# Fitting a minibinder to the MI domain of Arabidopsis eIF4G

How does a small protein grip a helical surface that mixes greasy side chains, bare glycines and charges? Burying hydrocarbon is favorable, but stripping water from a charge is costly unless a partner replaces it. That is the problem at this site on the MI domain of eukaryotic translation initiation factor 4G from Arabidopsis thaliana.

Target sequence: QLENLSLSAIKEYYSARDENEIGMCMKDMNSPAYHPTMISLWVTDSFERKDKERDLLAKLLVNLVKSADNALNEVQLVKGFESVLKTLEDAVNDAPKAAEFLGRIFGKSVTEKVVTLTEIGRLIQ

Starting binder, 65 residues: DEQMTRIGKAGAIYPYGNASLEDARDNFKTFEEILANAPPEKKAMFREIVDFAREQLEKAERRLA

A model of the two together, with the target as the first chain:
Amino acid sequence: QLENLSLSAIKEYYSARDENEIGMCMKDMNSPAYHPTMISLWVTDSFERKDKERDLLAKLLVNLVKSADNALNEVQLVKGFESVLKTLEDAVNDAPKAAEFLGRIFGKSVTEKVVTLTEIGRLIQ
Amino acid sequence: DEQMTRIGKAGAIYPYGNASLEDARDNFKTFEEILANAPPEKKAMFREIVDFAREQLEKAERRLA
């Protein structure tokens, strides 16, 4: 149920580009412990989308961490990224550029200072 | 290691291509520290990432010169 809600939310976001609606969806889900899984679902889904959607997702993740109500925090984001890394080999089978796409998302997150480059280095080590 | 190298290189392009030159230099120094502290079996991977990041930093410096 949370999986379907998470995927429906990001699909709607790509169309409507409404960050407030994403925040409300997360509040309605009322499951902060699910946030890392939600992030991993969004990132993995983005591998089969276009560059525009991947850019939108990277910006959304940054904005959710930077939001005044802290809809996401760095710990949740890092756990989500770690979860994607665990399944990356399978993702590459379906989307050969998945590793590059993930690296671009990491780069955006570091540039916007929502994660540290040291933390990213730890994850890929 | 192949997939992790691809991740590192893609991340290095993004910061240097769109970040300030100061941020690019700081990120490069951080990658050098990661390489220095990396386990022996990972040194080759991080060296490749650092070499690529250095090249991208040099290109950025010429473009802004």
């Amino acid at each position: 149920q949370l999986e379907n809600l998470s995927l429906s939310a990001i699909k709607e976001y790509y169309s409507a580009r409404d960050e407030n609606e994403i925040g409300m969806c997360m509040k309605d889900m009322n499951s902060p412990a699910y946030h890392p899984t939600m992030i991993s679902l969004w990132v993995t889904d983005s591998f089969e989308r276009k560059d525009k959607e991947r850019d939108l997702l990277a910006k959304l993740l940054v904005n959710l961490v930077k939001s005044a109500d802290n809809a996401l925090n760095e710990v949740q984001l890092v756990k989500g990224f770690e979860s994607v890394l665990k399944t990356l080999e399978d993702a590459v089978n379906d989307a050969p550029k998945a590793a590059e796409f993930l690296g671009r998302i990491f780069g955006k997150s570091v540039t916007e200072k929502v994660v540290t480059l040291t933390e990213i280095g730890r994850l890929i080590q | 290691d192949e997939q992790m190298t691809r991740i590192g290189k893609a991340g290095a392009i993004y910061p240097y291509g769109n970040a300030s030159l100061e941020d690019a230099r700081d990120n490069f120094k951080t990658f050098e520290e990661i390489l220095a502290n990396a386990p022996p079996e990972k040194k080759a991977m991080f060296r490749e990432i650092v070499d690529f990041a250095r090249e991208q930093l040099e290109k950025a410096e010429r473009r802004l010169a």

All structures and binding effects here are computed, not measured.

At the start, the binder's first helix runs from target L85 past E100 to K108. Its second helix meets target L117 and G121, and its third reaches target I124 and Q125. Each design mutates the baseline, the best binder so far. Residues belong to the binder unless marked as the target's.

Design 1. The predicted affinity of A10→N + F31→L + I34→E + F46→L comes out behind the baseline. Originally, A10 lies against target E100 and G103, F31 against target L117, I34 against target G121, and F46 against target I124 and Q125. The mutant has no reliable bound structure. Polar groups at two formerly nonpolar contacts may be costly, but the four effects cannot be separated.

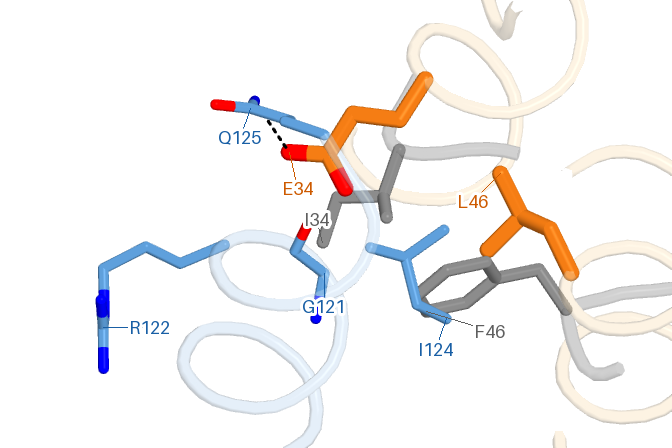
I34→E and F46→L near target G121, R122, I124 and Q125, with the old binder overlaid on the new pose, old side chains gray, new ones orange and target residues blue. Dashes in these pictures mark polar contacts in a single prediction; a bond that most other predictions lack is treated as absent in the text.

Design 2. P15→G + F31→A: a worse binder, by prediction. The mutations remove the rings that touch target G107 and L117, respectively. Lost packing is a plausible cause, though the new binding geometry is too uncertain to confirm it.

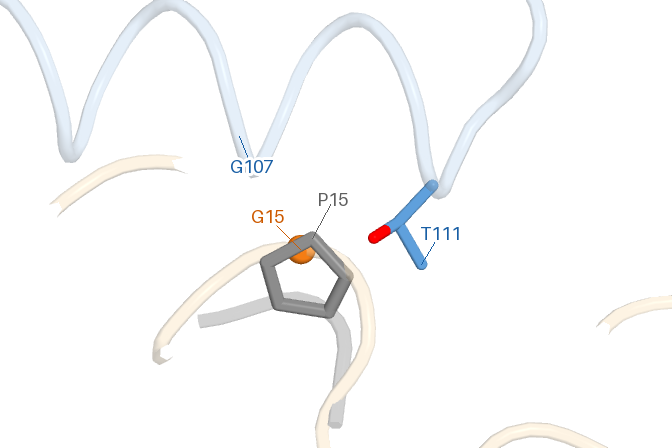
P15→G beside target G107 and T111.

Design 3. Carrying G8→F + D23→A + F31→W + F46→S, the binder is expected to bind about as well as the baseline. F8 gains contacts with target F106, I120 and I124, and position 31 shifts from target L117 to I124. S46 loses target I124 and only grazes Q125, while position 23 has no steady partner either way. Elsewhere, Y16 gains a hydrogen bond to target D55. Gains and losses may cancel, and the starting binder stays.

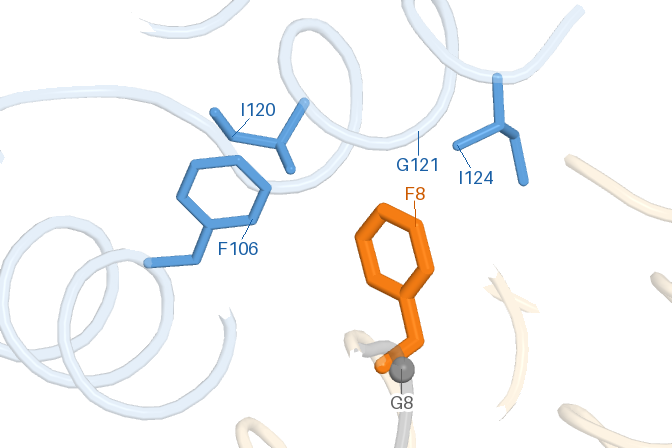
G8→F with target F106, I120, G121 and I124.

Design 4. The P15→F + T30→L change greatly helps predicted binding. Where proline rested on target G107, phenylalanine covers target V110 and T111. L30 keeps threonine's contact with target L117 but offers a wholly nonpolar side chain, and D23 gains a salt bridge to target K113. Better hydrophobic burial is the likely reason, though neither mutation is tested alone. Both enter the baseline.

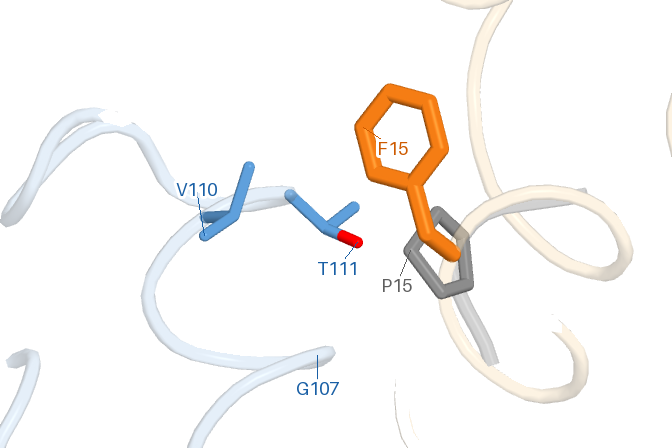
P15→F beside target G107, V110 and T111.

Design 5. With G11→L + F15→M, computed affinity probably worsens. G11 only skims target G103, R104 and G107, whereas leucine reaches target F106, I120 and L117. M15 keeps target V110 but trades T111 for L117. The extra contacts bring no evident benefit, perhaps because leucine crowds the helices or the aromatic ring is missed.

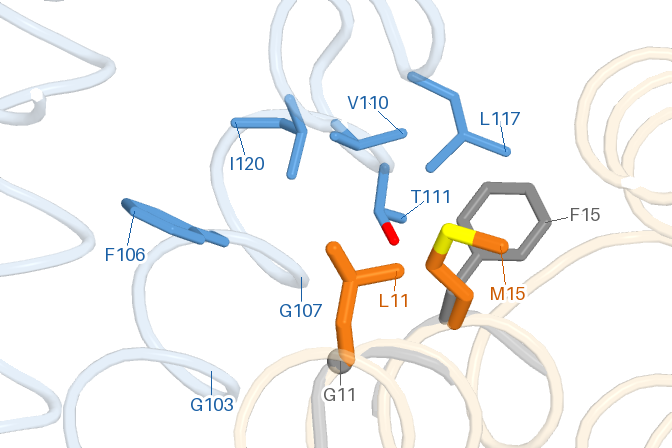
G11→L and F15→M among target F106, V110, T111, L117 and I120.

Design 6. Set against the baseline, R6→K + I7→A + F31→W + M45→F comes out ahead in predicted affinity. K6 still touches target E100 but loses arginine's salt bridge there and its hydrogen bond to the target P96 backbone. A7 gives up most of isoleucine's packing. In return, W31 puts a larger ring on target L117, F45 takes over target I124 from F46, and G11 forms a backbone hydrogen bond with target G103. A closer fit of the first helix may outweigh the losses. All four mutations carry forward.

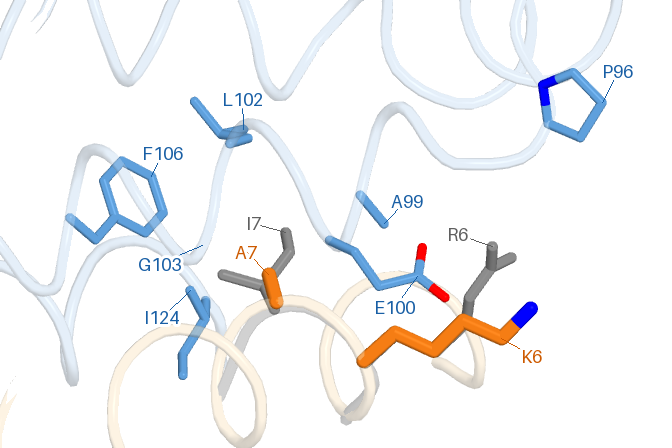
I7→A and R6→K near target P96, A99, E100, G103 and F106.

Design 7. Q3→I + N27→V + W31→V + F46→T: a far worse binder in the model. Position 3 keeps target V92 while exchanging A99 for L88 and E89, and position 27 remains marginal. V31 still meets target L117, but T46 loses target G121 and scarcely reaches Q125. The G11 hydrogen bond and the contact of F45 with target I124 also disappear, suggesting that the large rings help seat the binder.

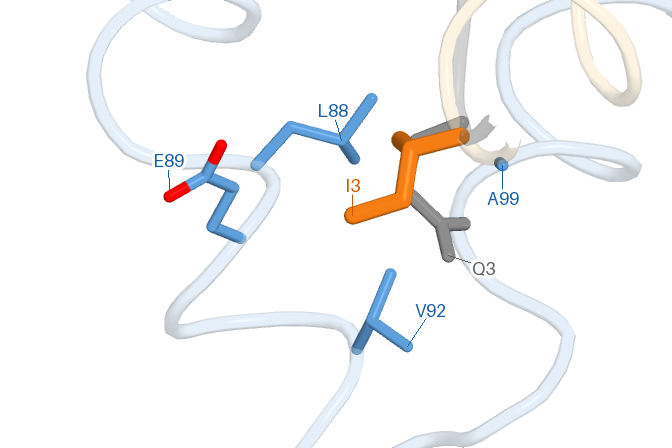
Q3→I with target L88, E89, V92 and A99.

Design 8. Carrying F15→A + F45→M, the binder is predicted to be far weaker than the baseline. Alanine loses target V110 and only brushes T111, while M45 still contacts target I124. The G11 hydrogen bond goes too. Uncovering the patch beneath F15 looks the likelier cause.

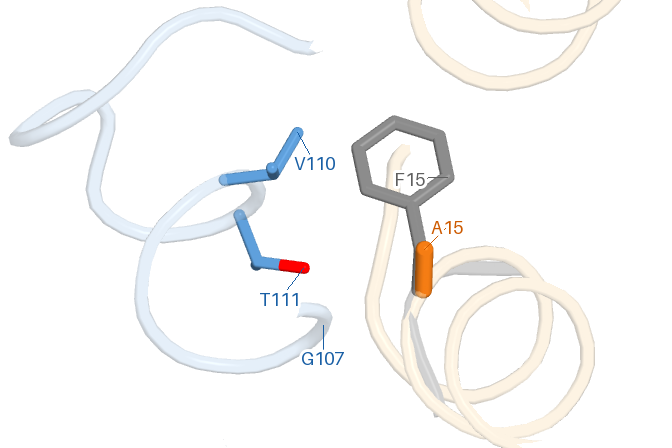
F15→A beside target G107, V110 and T111.

Design 9. The A7→Y + A10→S + Y14→D + N27→W change badly hurts modelled binding. Large rings replace two light contacts, a hydroxyl appears where A10 meets target E100 and G103, and the ring lying on target G107 and K108 is removed. No dependable pose emerges, so crowding and lost packing remain guesses.

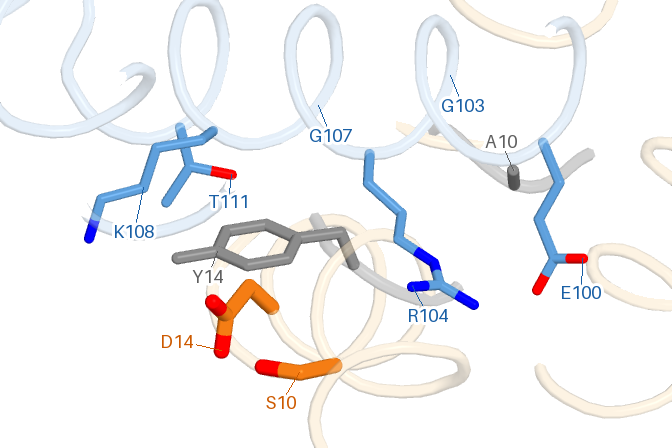
Y14→D and A10→S near target E100, G103, R104, G107 and K108.

Design 10. With G11→T + Y14→L, predicted affinity falls sharply. In the baseline, G11 hydrogen-bonds to target G103 and Y14 covers target G107 and K108. The mutant cannot be placed with confidence, but branched threonine may block the close backbone approach, and leucine may substitute poorly for a flat ring.

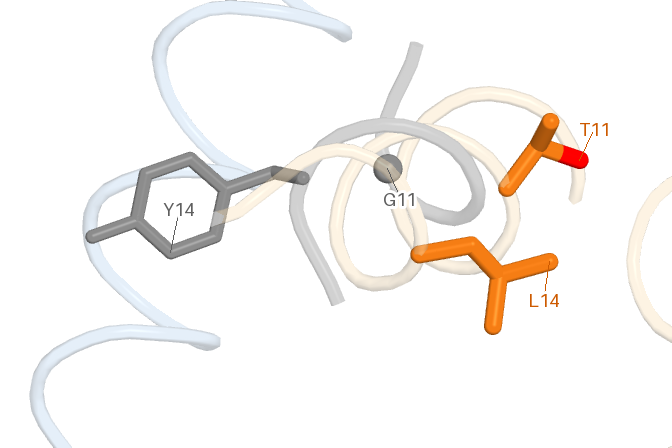
Y14→L and G11→T, with the old binder overlaid on the new pose.

Design 11. The computed affinity of Y16→S + F45→M lands far behind the baseline. Beforehand, F45 touches target I124 and Y16 has no steady partner on the target. Afterward, the binding geometry is uncertain. These contacts do not explain so large a loss.

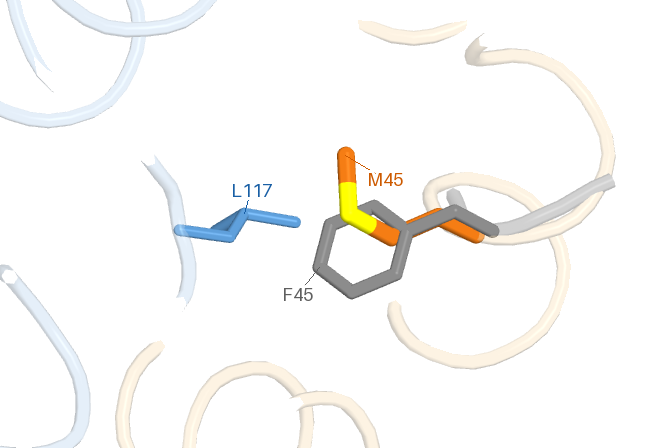
F45→M and target L117, with the old binder overlaid on the new pose.

Design 12. K6→R + A7→I + F15→P + W31→F: a much poorer binder, by prediction. All four restore starting residues, at positions facing target E100, A99, V110 and L117, respectively, and no trustworthy pose results. Losing F15 is a reasonable suspect, consistent with design 8.

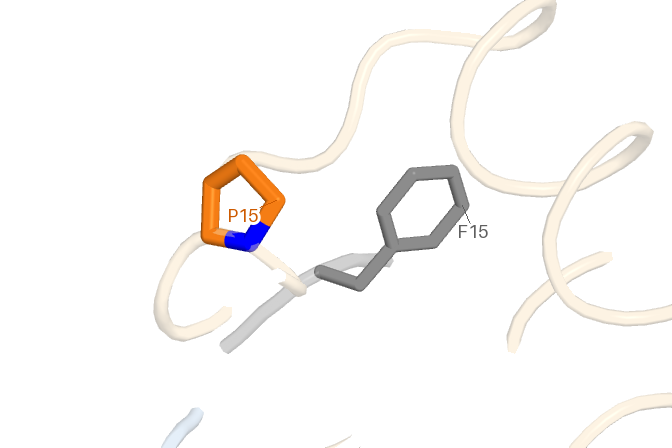
F15→P, with the old binder overlaid on the new pose.

Design 13. Carrying M4→I + W31→M, the binder is expected to be weaker than the baseline. I4 keeps target I124 but loses L85, M31 stays on target L117, and K6 slips off target E100. Methionine's reach at position 4 or tryptophan's breadth at position 31 may be what is missing.

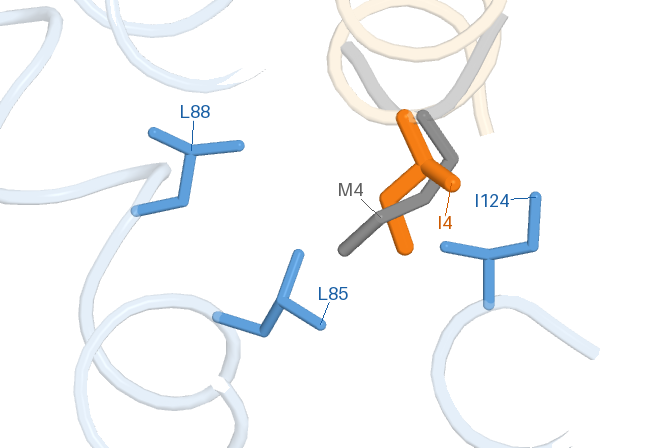
M4→I with target L85, L88 and I124.

Design 14. The A10→V + D23→Y change severely hurts predicted binding. Tyrosine removes the charge that pairs with target K113, and valine adds bulk where alanine fits against target E100 and G103. Either could be responsible, and the new complex is too uncertain to tell.

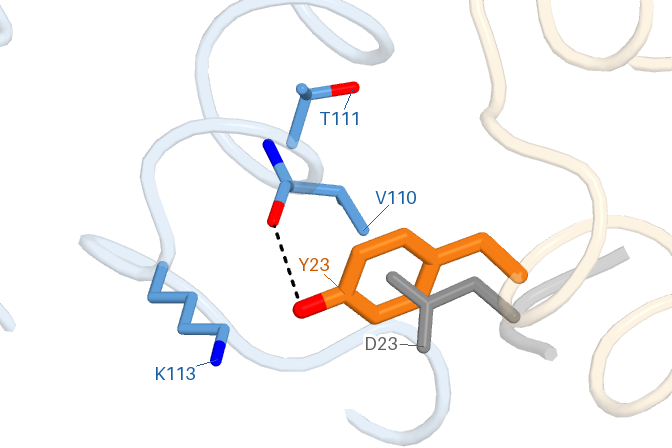
D23→Y near target V110, T111 and K113, with the old binder overlaid on the new pose.

Design 15. With A7→I + F45→M, computed affinity improves slightly. Isoleucine settles against target A99, G103 and F106, where alanine made only glancing contact, while M45 largely lets go of target I124. Y14 also gains target R104, and I34 gains target G121. Fuller packing at position 7 may just outweigh the lost ring. This becomes the baseline.

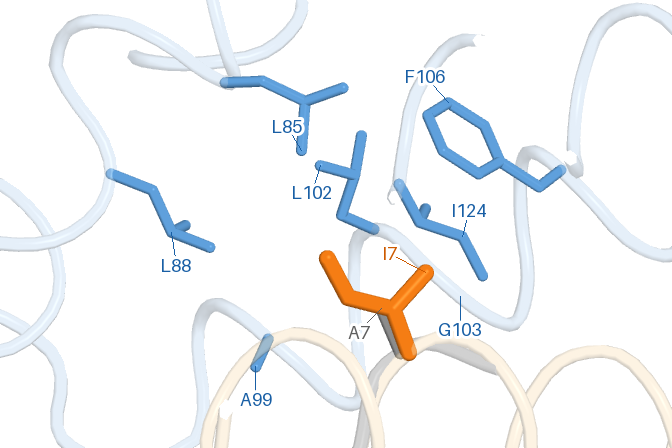
A7→I among target L88, A99, L102, G103 and F106.

Design 16. Against the baseline, K6→R + I7→T + G11→Q + K43→R comes out far behind in predicted affinity. K6 touches target A99 and E100, K43 has no steady target contact, and both stay positive. With no reliable pose to inspect, suspicion falls on polar threonine beside target F106 and on glutamine where G11 approaches target G103.

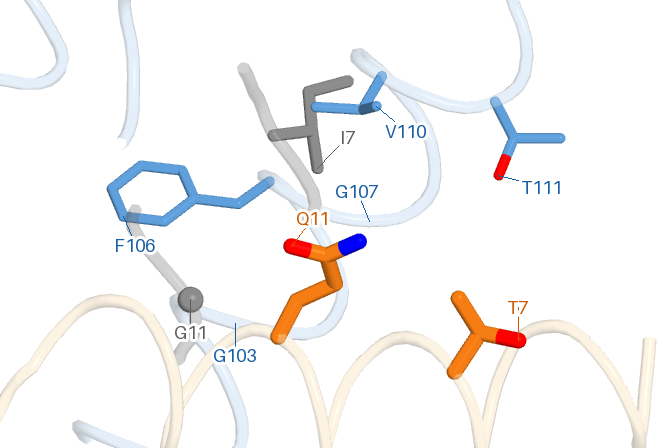
I7→T and G11→Q near target G103, F106 and G107, with the old binder overlaid on the new pose.

Design 15 is the best overall. It differs from the start by R6→K + P15→F + T30→L + F31→W and is predicted to bind far better, with a confidently modelled interface.

Final sequence: DEQMTKIGKAGAIYFYGNASLEDARDNFKLWEEILANAPPEKKAMFREIVDFAREQLEKAERRLA

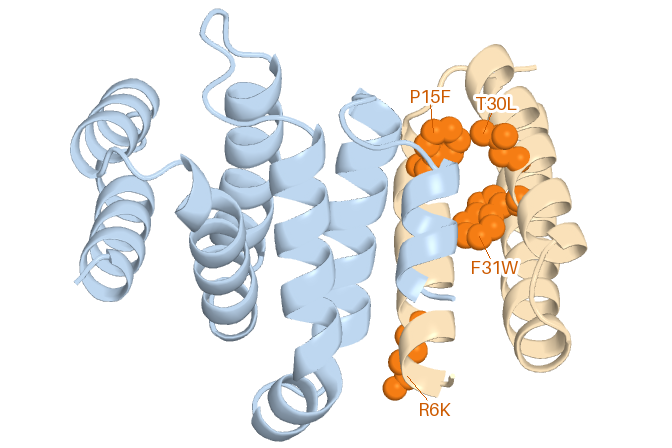
The final complex, with the target pale blue, the binder pale orange and side chains that differ from the start as orange spheres.

The predictions favor a first helix that is small where it approaches the target backbone and large on either side. A10 and G11 sit at target G103. To one side, M4 reaches target L85 and I124, and I7 meets target F106. To the other, aromatic Y14 and F15 cover target K108, V110 and T111. On the second helix, they favor hydrophobic L30, W31 and I34 around target L117, with acidic D23 facing target K113. On the third, F46 covers target I124 and Q125.

Because mutations always come in groups, these single-position preferences are inferences. The predictions argue against enlarging positions 10 and 11, removing the rings at 14 and 15, shrinking 31 or 46 without compensation, and assuming that a residue without steady contacts, such as Y16, is free to change.